Antibody Fv variants against a Levilactobacillus DUF2187 domain-containing protein

Target, a DUF2187 domain-containing protein from Levilactobacillus: MAEIKIGDYVAAEKFGPLEHDFTGEVTKVYDNSVLVEIREYDPADKTAVGDMNNRAVVRKTAAKVTGHVADEN

Starting Fv, numbered sequentially along each chain: VH: EVQLVQSGAEVKKPGASVKVSCKASGYGFIAYSLHWVRQAPGQGLEWIGYIFPLRLYPTYARKFQGRVTMTADTSTSTVYMELSSLRSEDTAVYYCARLARGYSRSRSYWGQGTLVTVSS VL: DVQVTQSPSSLSASVGDRVTITCRSSQSIDPDNGQSTLSWYLHKPGKAPQLLIYEISNRASGVPDRFSGSGSGTDFTLTISSLQPEDFATYYCQQSDVDSSTFGQGTKVEIK

Predicted complex (target, then binder):
């Protein structure tokens, strides 16, 4: 089980009002979930993402690390 | 380092199609949209659309809907843009780009450009 | 479709001049929700565009302090406080959201 860290970029499974998977940056890590700043998402979810202030609390089991922000800077 | 490397220049006749590739490296390919932007001679930059590789469905500018197809191959980290029914006004340099967003918002990354010439 | 209009289309200026370029979007940009945004690019012949300003007023990495962006609603401004020889180029604003993106027509800044 890969450990998700602050600054990781993740692909997250759709949930709640979001009808499609999305990607974003981990800004907080909790015991079983992470706070994701949503960066890329399906346009059909535009209103839902806006209502969520571009943030989602995602279970760690529903997130997959795709990169890390510091590696680009 | 993030790199976007595009396929070479193309010469096409009106009515043909062109398919330009953009190979990405140095970042998590599926997590970021790749955009296509063109510049015709003497003209400004024109946005064509993007593909978000996680969902594999693109979003196109209205002007290009019906003529453009964008696809991604995650196994090679490559996106493709195909433009059909070419006209002389489609002559342009075509760029792929990962535009600024999120923490990577302090930079944008652009391919070297691909000249597509449409002439009879 | 969102219309984005820059003013002026071109200008002539001398090194050291203060330069102001404006950008008007037909759709209001609401920075509070992070859904839409406005960026500024510099473009020189033979080179890829270079990001100058993102999210209205933030300088991109490595961009000198003489570049600044401002604005709200539909009206936005790029200011170069003291023009340098390397700043002669064409400048573009770009409005974007998840649905679409539009570049302005460009502003060519030429040496007087």
């Amino acid at each position: 089980m890969a450990e998700i860290k602050i600054g990781d970029y993740v692909a997250a499974e759709k949930f709640g009002p979001l009808e499609h998977d999305f990607t974003g940056e981990v800004t907080k890590v909790y015991d079983n979930s992470v706070l994701v700043e949503i960066r890329e998402y399906d346009p059909a979810d535009k209103t839902a993402v806006g209502d969520m202030n571009n943030r989602a609390v995602v279970r760690k089991t529903a997130a997959k690390v795709t990169g890390h922000v510091a590696d680009e800077n | 380092e993030v790199q976007l490397v595009q396929s070479g220049a193309e010469v096409k006749k009106p009515g043909a199609s062109v398919k330009v590739s953009c190979k990405a490296s140095g970042y998590g390919f599926i997590a970021y949209s790749l955009h296509w932007v063109r510049q015709a001679p003497g003209q400004g930059l024109e946005w064509i659309g993007y593909i978000f590789p996680l969902r594999l469905y693109p979003t196109y500018a209205r002007k290009f809907q019906g003529r453009v197809t964008m696809t991604a191959d995650t196994s090679t980290s490559t996106v493709y843009m195909e433009l059909s029914s070419l006209r002389s006004e489609d002559t342009a340099v075509y760029y792929c780009a990962r535009l600024a967003r999120g923490y990577s918002r302090s930079r944008s990354y652009w391919g070297q450009g691909t000249l597509v010439t449409v002439s009879s | 479709d969102v219309q984005v209009t820059q003013s002026p289309s071109s200008l002539s200026a001398s090194v050291g001049d203060r330069v102001t370029i404006t950008c008007r979007s037909s759709q209001s940009i609401d920075p509070d929700n992070g859904q839409s945004t406005l960026s500024w690019y510099l473009h020189k012949p033979g080179k890829a565009p270079q990001l100058l300003i993102y999210e209205i007023s933030n300088r991109a990495s490595g961009v000198p302090d003489r570049f600044s962006g401002s604005g709200s609603g539909t009206d936005f401004t790029l200011t170069i406080s003291s023009l340098q020889p390397e700043d002669f180029a064409t400048y573009y604003c770009q409005q974007s959201d998840v649905d679409s993106s539009t570049f302005g027509q460009g502003t060519k800044v030429e040496i007087k």

All structures and effects on binding described here were predicted by computation, not measured.

1. VH F52N + VL D99Q ranked far lower than the starting design, which remained the baseline. VH Phe52 in CDR-H2 had rested against target Thr23, Glu40 and Tyr41, and VL Asp99 in CDR-L3 had formed a salt bridge with target Lys46. The variant could not be placed reliably on the target. Removing an aromatic surface and a charge together may have cost too much, but their effects could not be separated.

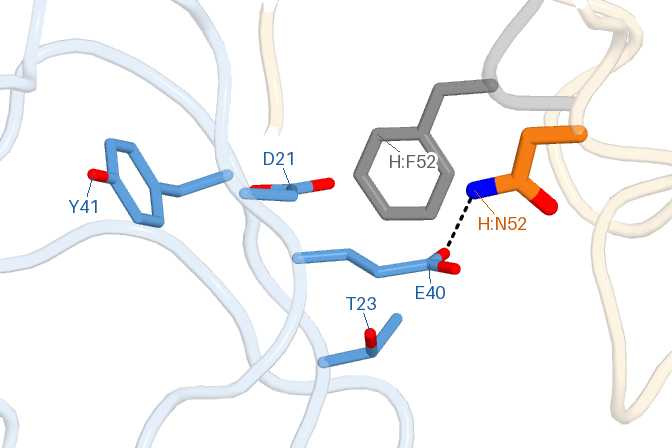
VH F52N, with the old side chain in gray, the new one in orange, and target Asp21, Thr23, Glu40 and Tyr41 in blue. Dashes in these pictures mark polar contacts in a single prediction; some don't hold up in repeat predictions, and the text doesn't count them.

2. VH Y32H was computed to be favorable and became the baseline. In CDR-H1, tyrosine had lain against target Tyr9 and hydrogen-bonded to target Glu72. The smaller histidine ring kept the Tyr9 contact without that bond, so the contacts did not explain the gain.

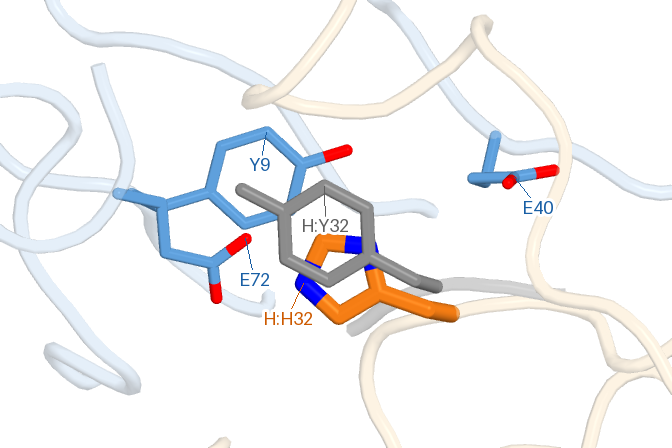
VH Y32H with target Tyr9, Glu40 and Glu72.

3. VH Y50I + VH R105Y ranked far below the baseline. Tyr50 in CDR-H2 had grazed target Tyr41 and Pro43, whereas isoleucine found no lasting partner. In CDR-H3, Tyr105 stayed against target Arg39 and removed a close pairing of positive charges. Any relief may have been outweighed at target Lys46, which lost both its contact with VL Val98 and its salt bridge with VL Asp99.

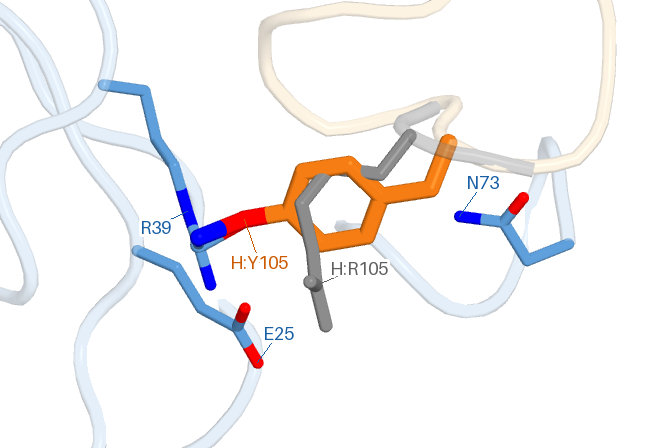
VH R105Y with target Glu25, Arg39 and Asn73.

4. VH S104R + VL D97Y was computed to be strongly unfavorable. Ser104 in CDR-H3 had hydrogen-bonded to target Glu72, while arginine paired with target Glu25 instead. In CDR-L3, tyrosine gave up the salt bridge from Asp97 to target Lys46 and made no consistent contact. The new ion pair apparently did not compensate for what was removed.

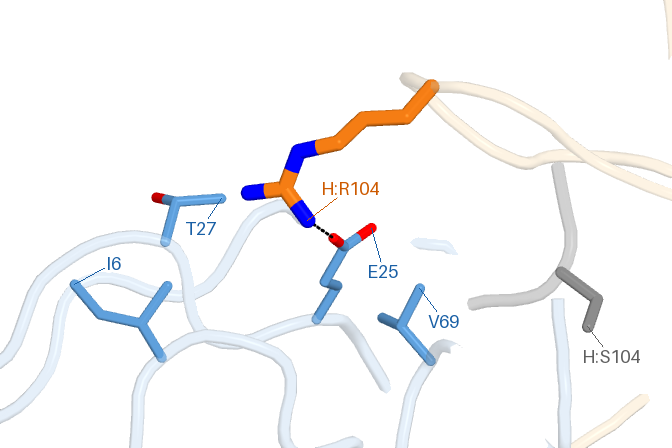
VH S104R with target Ile6, Glu25, Thr27 and Val69, the old binder overlaid on the new pose.

5. VH H32Y + VH R101D ranked much lower, and no reliable complex was predicted. The first edit restored the starting residue beside target Tyr9. The second removed a CDR-H3 arginine that had hydrogen-bonded to the backbone of target Arg39 and, in the starting design, paired with target Glu40. An aspartate near that glutamate would plausibly be repelled.

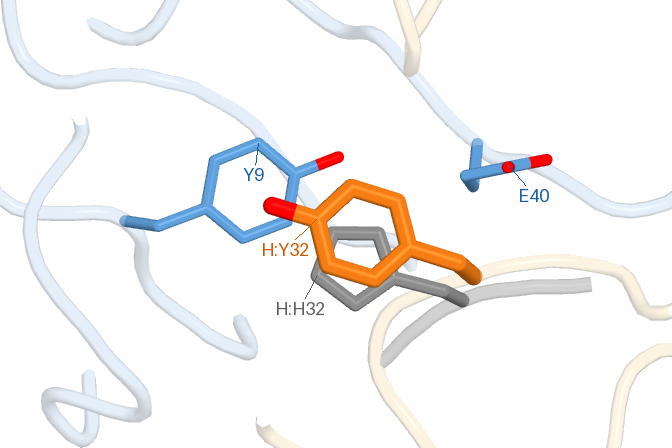
VH H32Y with target Tyr9 and Glu40, the variant overlaid on the earlier pose.

6. VH Y103F + VH R107Y was computed to be unfavorable. Tyr103 in CDR-H3 had contacted target Tyr9, His68, Val69 and Glu72, hydrogen-bonding to Glu72 and, through its backbone, to Asn73. Phenylalanine, which lacks the hydroxyl, sat against target Glu37 and Asn54 instead. VH Tyr107 lost the arginine's faint contacts with target Glu72 and Asn73. A looser hold on the target's C-terminal end may have contributed.

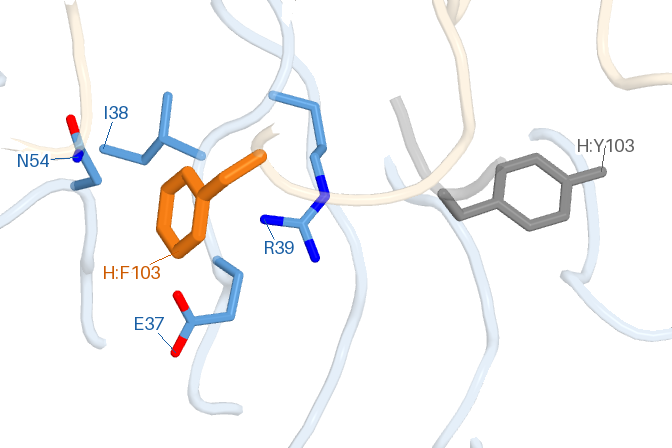
VH Y103F with target Glu37, Ile38, Arg39 and Asn54, the old binder overlaid on the new pose.

7. VH Y50W + VH F52V ranked far lower. Within CDR-H2, Trp50 remained marginal to the interface, while Val52 only brushed target Glu40, where phenylalanine had covered Thr23, Glu40 and Tyr41. Nearby VH Leu54 also came away from target Asp21 and Phe22. As in variant 1, the result suggested that this patch needed the reach and flat face of a ring at VH position 52.

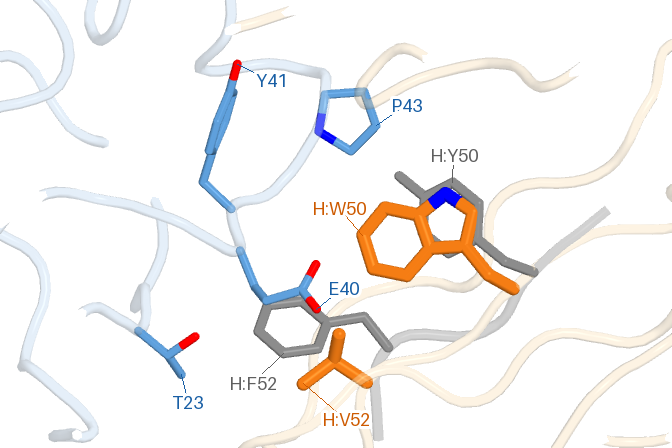
VH F52V + VH Y50W with target Thr23, Glu40, Tyr41 and Pro43.

8. VL Q35D + VL V98Q was computed to be highly unfavorable. Gln35 in CDR-L1 had hydrogen-bonded to target Tyr41 and Asn54, and the shorter aspartate reached only Tyr41. In CDR-L3, Gln98 kept the valine's contacts with target Tyr41 and Pro43 and added a bond to the Tyr41 backbone, but no longer met Lys46. VH Ala31 also lost its backbone bond to target Thr23, so the disturbance seemed to span both chains.

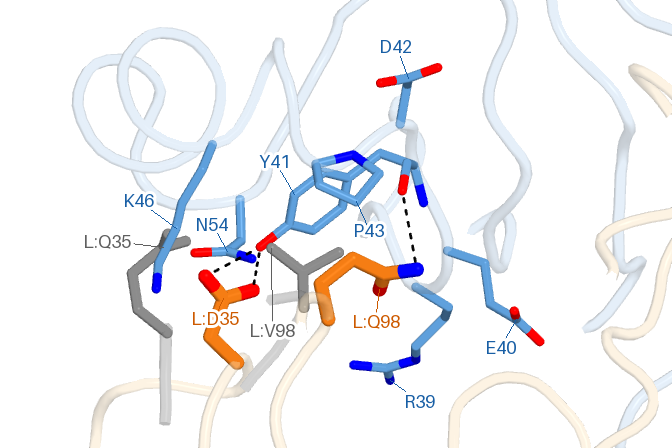
VL V98Q + VL Q35D with target Tyr41, Pro43, Lys46, Asn54 and their neighbors.

9. VH L54V + VH S104T ranked lower. Leu54 in CDR-H2 had touched target Asp21 and Phe22, but the shorter valine reached only Asp21. Thr104 in CDR-H3 preserved the hydrogen bond to target Glu72 without the serine's close packing. Losing the hydrophobic contact with Phe22 was one plausible cost.

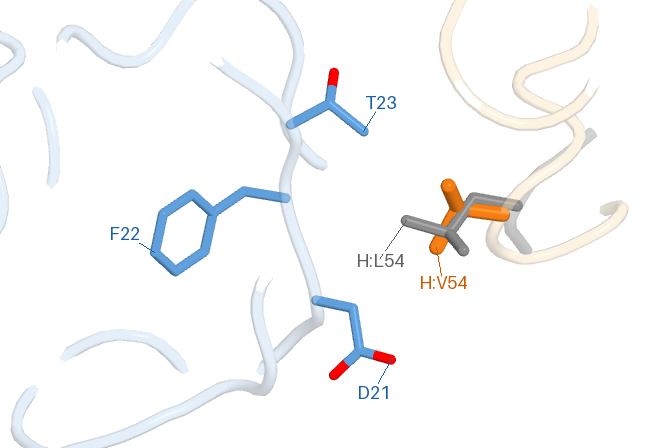
VH L54V with target Asp21, Phe22 and Thr23.

10. VH R101S + VL V98N was computed to be strongly unfavorable. Serine in CDR-H3 dropped the arginine's bond to the backbone of target Arg39 and found no substitute. VL Asn98 contacted target Tyr41 and bonded to its backbone, but let go of Pro43 and Lys46. A proline ring and the carbon chain of a lysine probably suited valine better than an amide.

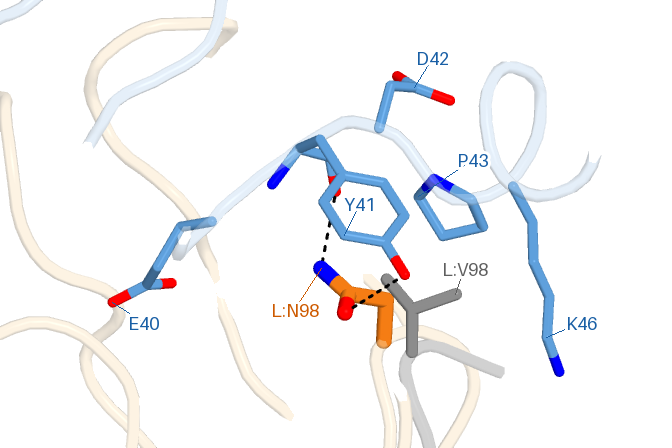
VL V98N with target Glu40, Tyr41, Asp42, Pro43 and Lys46.

11. VH Y57L + VL V98L ranked far below the baseline. Position 57 in CDR-H2 only skimmed the target around Asp42 with either residue. VL Leu98 retained target Tyr41 but lost Pro43 and Lys46. Together with variants 8 and 10, this suggested that the compact, branched shape of valine mattered as well as its hydrophobicity.

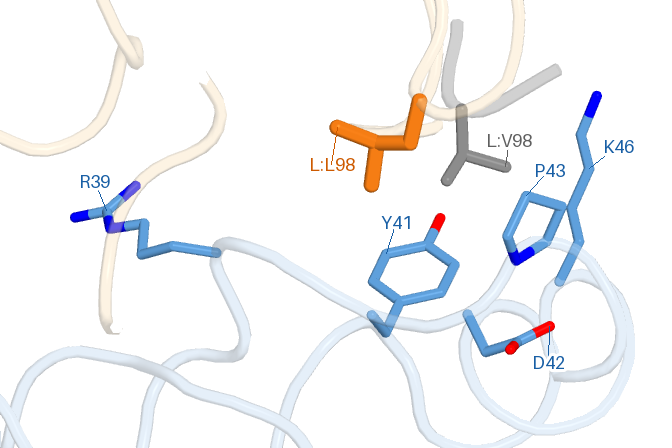
VL V98L with target Arg39, Tyr41, Asp42, Pro43 and Lys46.

12. VH H32Y + VH Y103F was computed to be unfavorable. VH Tyr32 lay against target Tyr9, as histidine had. VH Phe103 contacted target Tyr9, Glu25 and Val69, without the former hydrogen bonds to Glu72 and Asn73. Because the variant also undid the favorable edit of variant 2, the decline could not be assigned to phenylalanine.

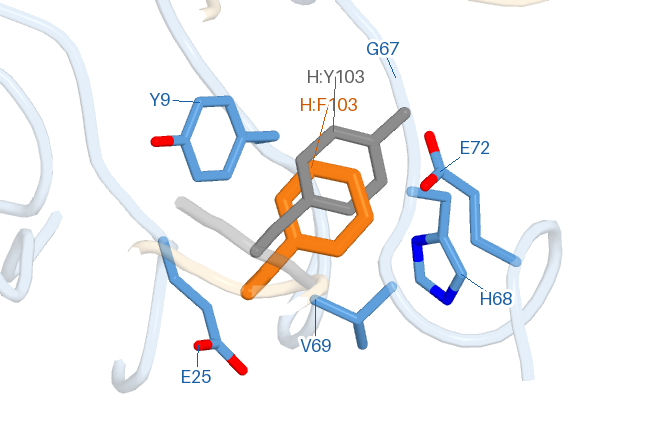
VH Y103F with target Tyr9, Glu25, Gly67, His68, Val69 and Glu72.

13. VH S104N ranked about level with the baseline and was not kept. The CDR-H3 serine's hydrogen bond to target Glu72 gave way to one from asparagine to neighboring Asn73, apparently an even trade between polar contacts.

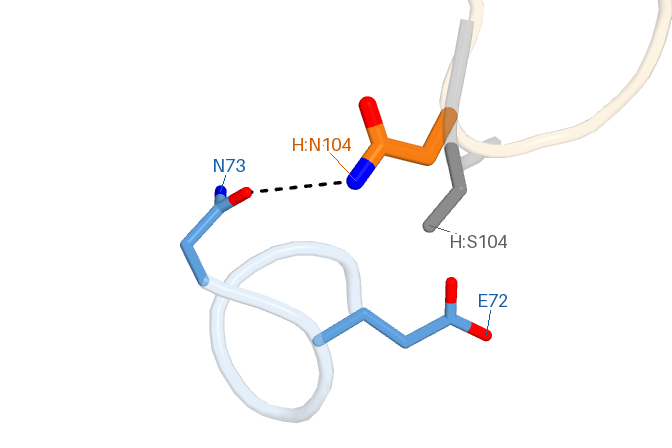
VH S104N with target Glu72 and Asn73.

14. VH A31T + VH Y103F ranked higher, and both edits entered the baseline. In CDR-H1, threonine kept the alanine's contact with target Tyr9 and its backbone bond to target Thr23, while its hydroxyl turned a simple contact with target Thr66 into a hydrogen bond. VH Ile30 also settled against Thr66. VH Phe103 left the target's C-terminal end to lie among Tyr9, Thr23, Gly24, Arg39 and Glu40. Since Y103F had appeared in two lower-ranked variants, Thr31 may have helped, but neither edit was tested alone.

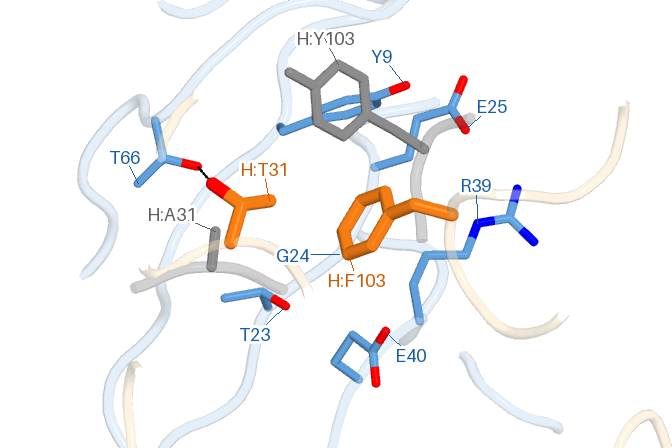
VH Y103F + VH A31T with target Tyr9, Thr23, Gly24, Glu25, Arg39, Glu40 and Thr66.

15. VH R105N was computed to be roughly neutral, leaving the baseline unchanged. The edit removed a CDR-H3 positive charge from beside target Arg39. Asparagine only grazed target Tyr9, and VH Ser104 gained a hydrogen bond to target Glu25. The like-charge pairing therefore seemed to have cost little.

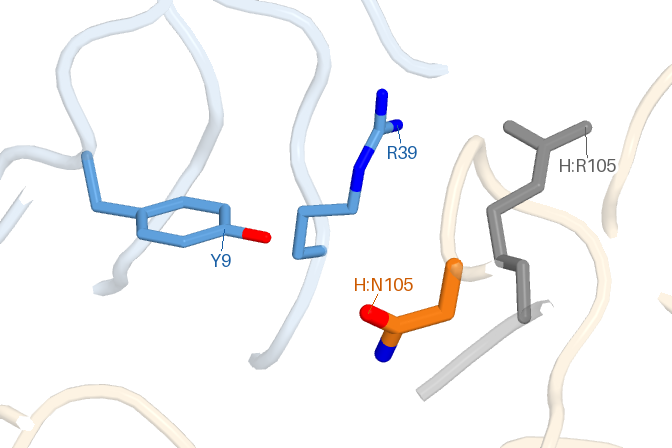
VH R105N with target Tyr9 and Arg39.

16. VH Y27H + VH Y109R ranked much lower. In CDR-H1, His27 exchanged a faint contact with target Glu72 for a closer one with Asp71. In CDR-H3, Arg109 lost the tyrosine's hydrogen bond to the Glu72 backbone and engaged nothing consistently. VH Thr31 also lost its contact with target Tyr9 and its bonds to Thr23 and Thr66, so part of the damage may have been indirect.

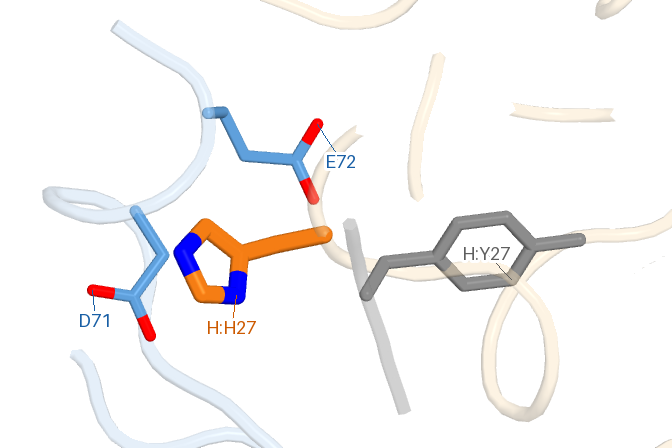
VH Y27H with target Asp71 and Glu72.

17. VH R55E + VH F103Y was computed to be highly unfavorable, with no dependable placement on the target. Arg55 in CDR-H2 had hydrogen-bonded to target His20 and formed a salt bridge with target Asp42, which glutamate would be expected to repel. VH Tyr103 had been tolerated in earlier baselines, making the charge reversal the likelier cause, although it was not isolated.

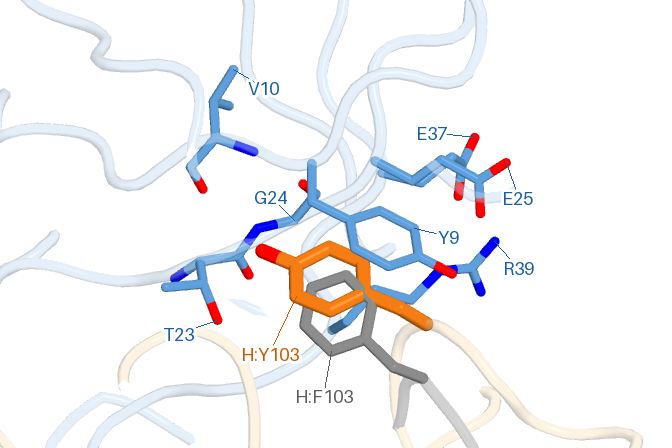
VH F103Y with target Tyr9, Thr23, Gly24, Arg39 and their neighbors, the variant overlaid on the earlier pose.

18. VH Y57T + VH F103R ranked higher, and both edits were kept. Thr57 in CDR-H2, like tyrosine, only brushed target Asp42. Arg103 in CDR-H3 left the phenylalanine's patch to form a salt bridge with target Glu37 and rest against target Asn54, despite the nearby positive charge of target Arg55. VH Arg101 also regained its salt bridge with target Glu40. Better charge matching was a plausible reason, though the two edits were not separated.

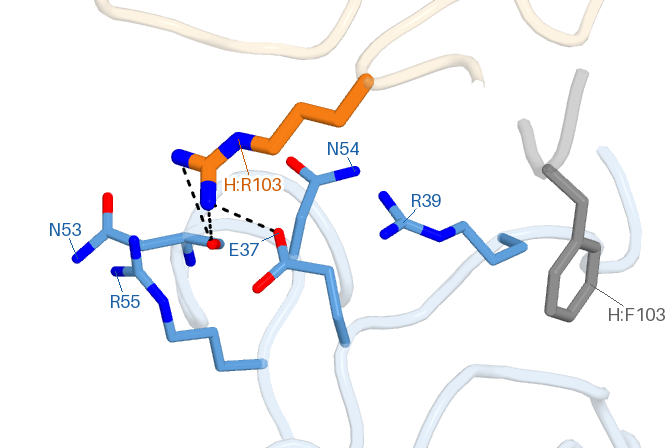
VH F103R with target Glu37, Arg39, Asn53, Asn54 and Arg55, the old binder overlaid on the new pose.

Variant 18 was the best design overall. It carried VH A31T + Y32H + Y57T + Y103R with VL unchanged, ranked far higher than the start, and had a confidently predicted interface.

Final Fv: VH: EVQLVQSGAEVKKPGASVKVSCKASGYGFITHSLHWVRQAPGQGLEWIGYIFPLRLTPTYARKFQGRVTMTADTSTSTVYMELSSLRSEDTAVYYCARLARGRSRSRSYWGQGTLVTVSS VL: DVQVTQSPSSLSASVGDRVTITCRSSQSIDPDNGQSTLSWYLHKPGKAPQLLIYEISNRASGVPDRFSGSGSGTDFTLTISSLQPEDFATYYCQQSDVDSSTFGQGTKVEIK

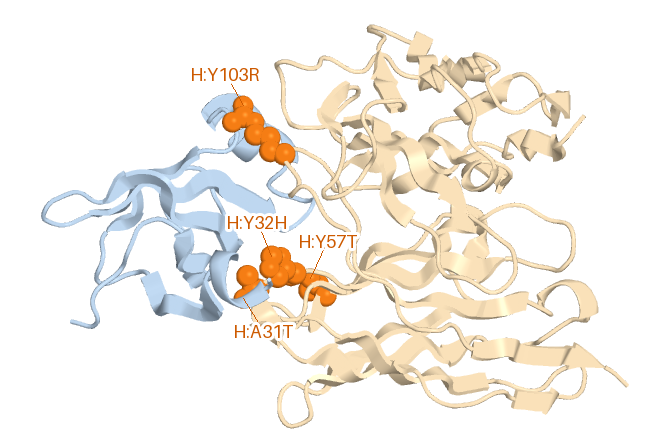
The final complex, with the target in pale blue, the binder in pale orange and the side chains that differ from the start as orange spheres.

Overall, the predictions favored a binder that matched the target's charges locally. In VH, Arg55, Arg98, Arg101 and Arg103 met target Asp42, Glu72, Glu40 and Glu37, respectively, while VL Asp97 and Asp99 met target Lys46. They also favored closely fitted nonpolar side chains: an aromatic ring at VH 52 against target Thr23, Glu40 and Tyr41, leucine at VH 54 reaching target Phe22, and valine at VL 98 against target Tyr41, Pro43 and Lys46. The preferred polar residues were VH Thr31 at target Thr23 and Thr66, VH His32 at target Tyr9 and Glu72, VH Ser33 at target Glu40, and VL Gln35 at target Tyr41 and Asn54. VH 104 and 105 each tolerated asparagine.

The predictions disfavored acidic residues at VH 55 or 101, loss of either VL aspartate at target Lys46, smaller side chains at VH 52 or 54, and polar or longer ones at VL 98. These cautions all came from paired edits, so each remained an inference about the individual position.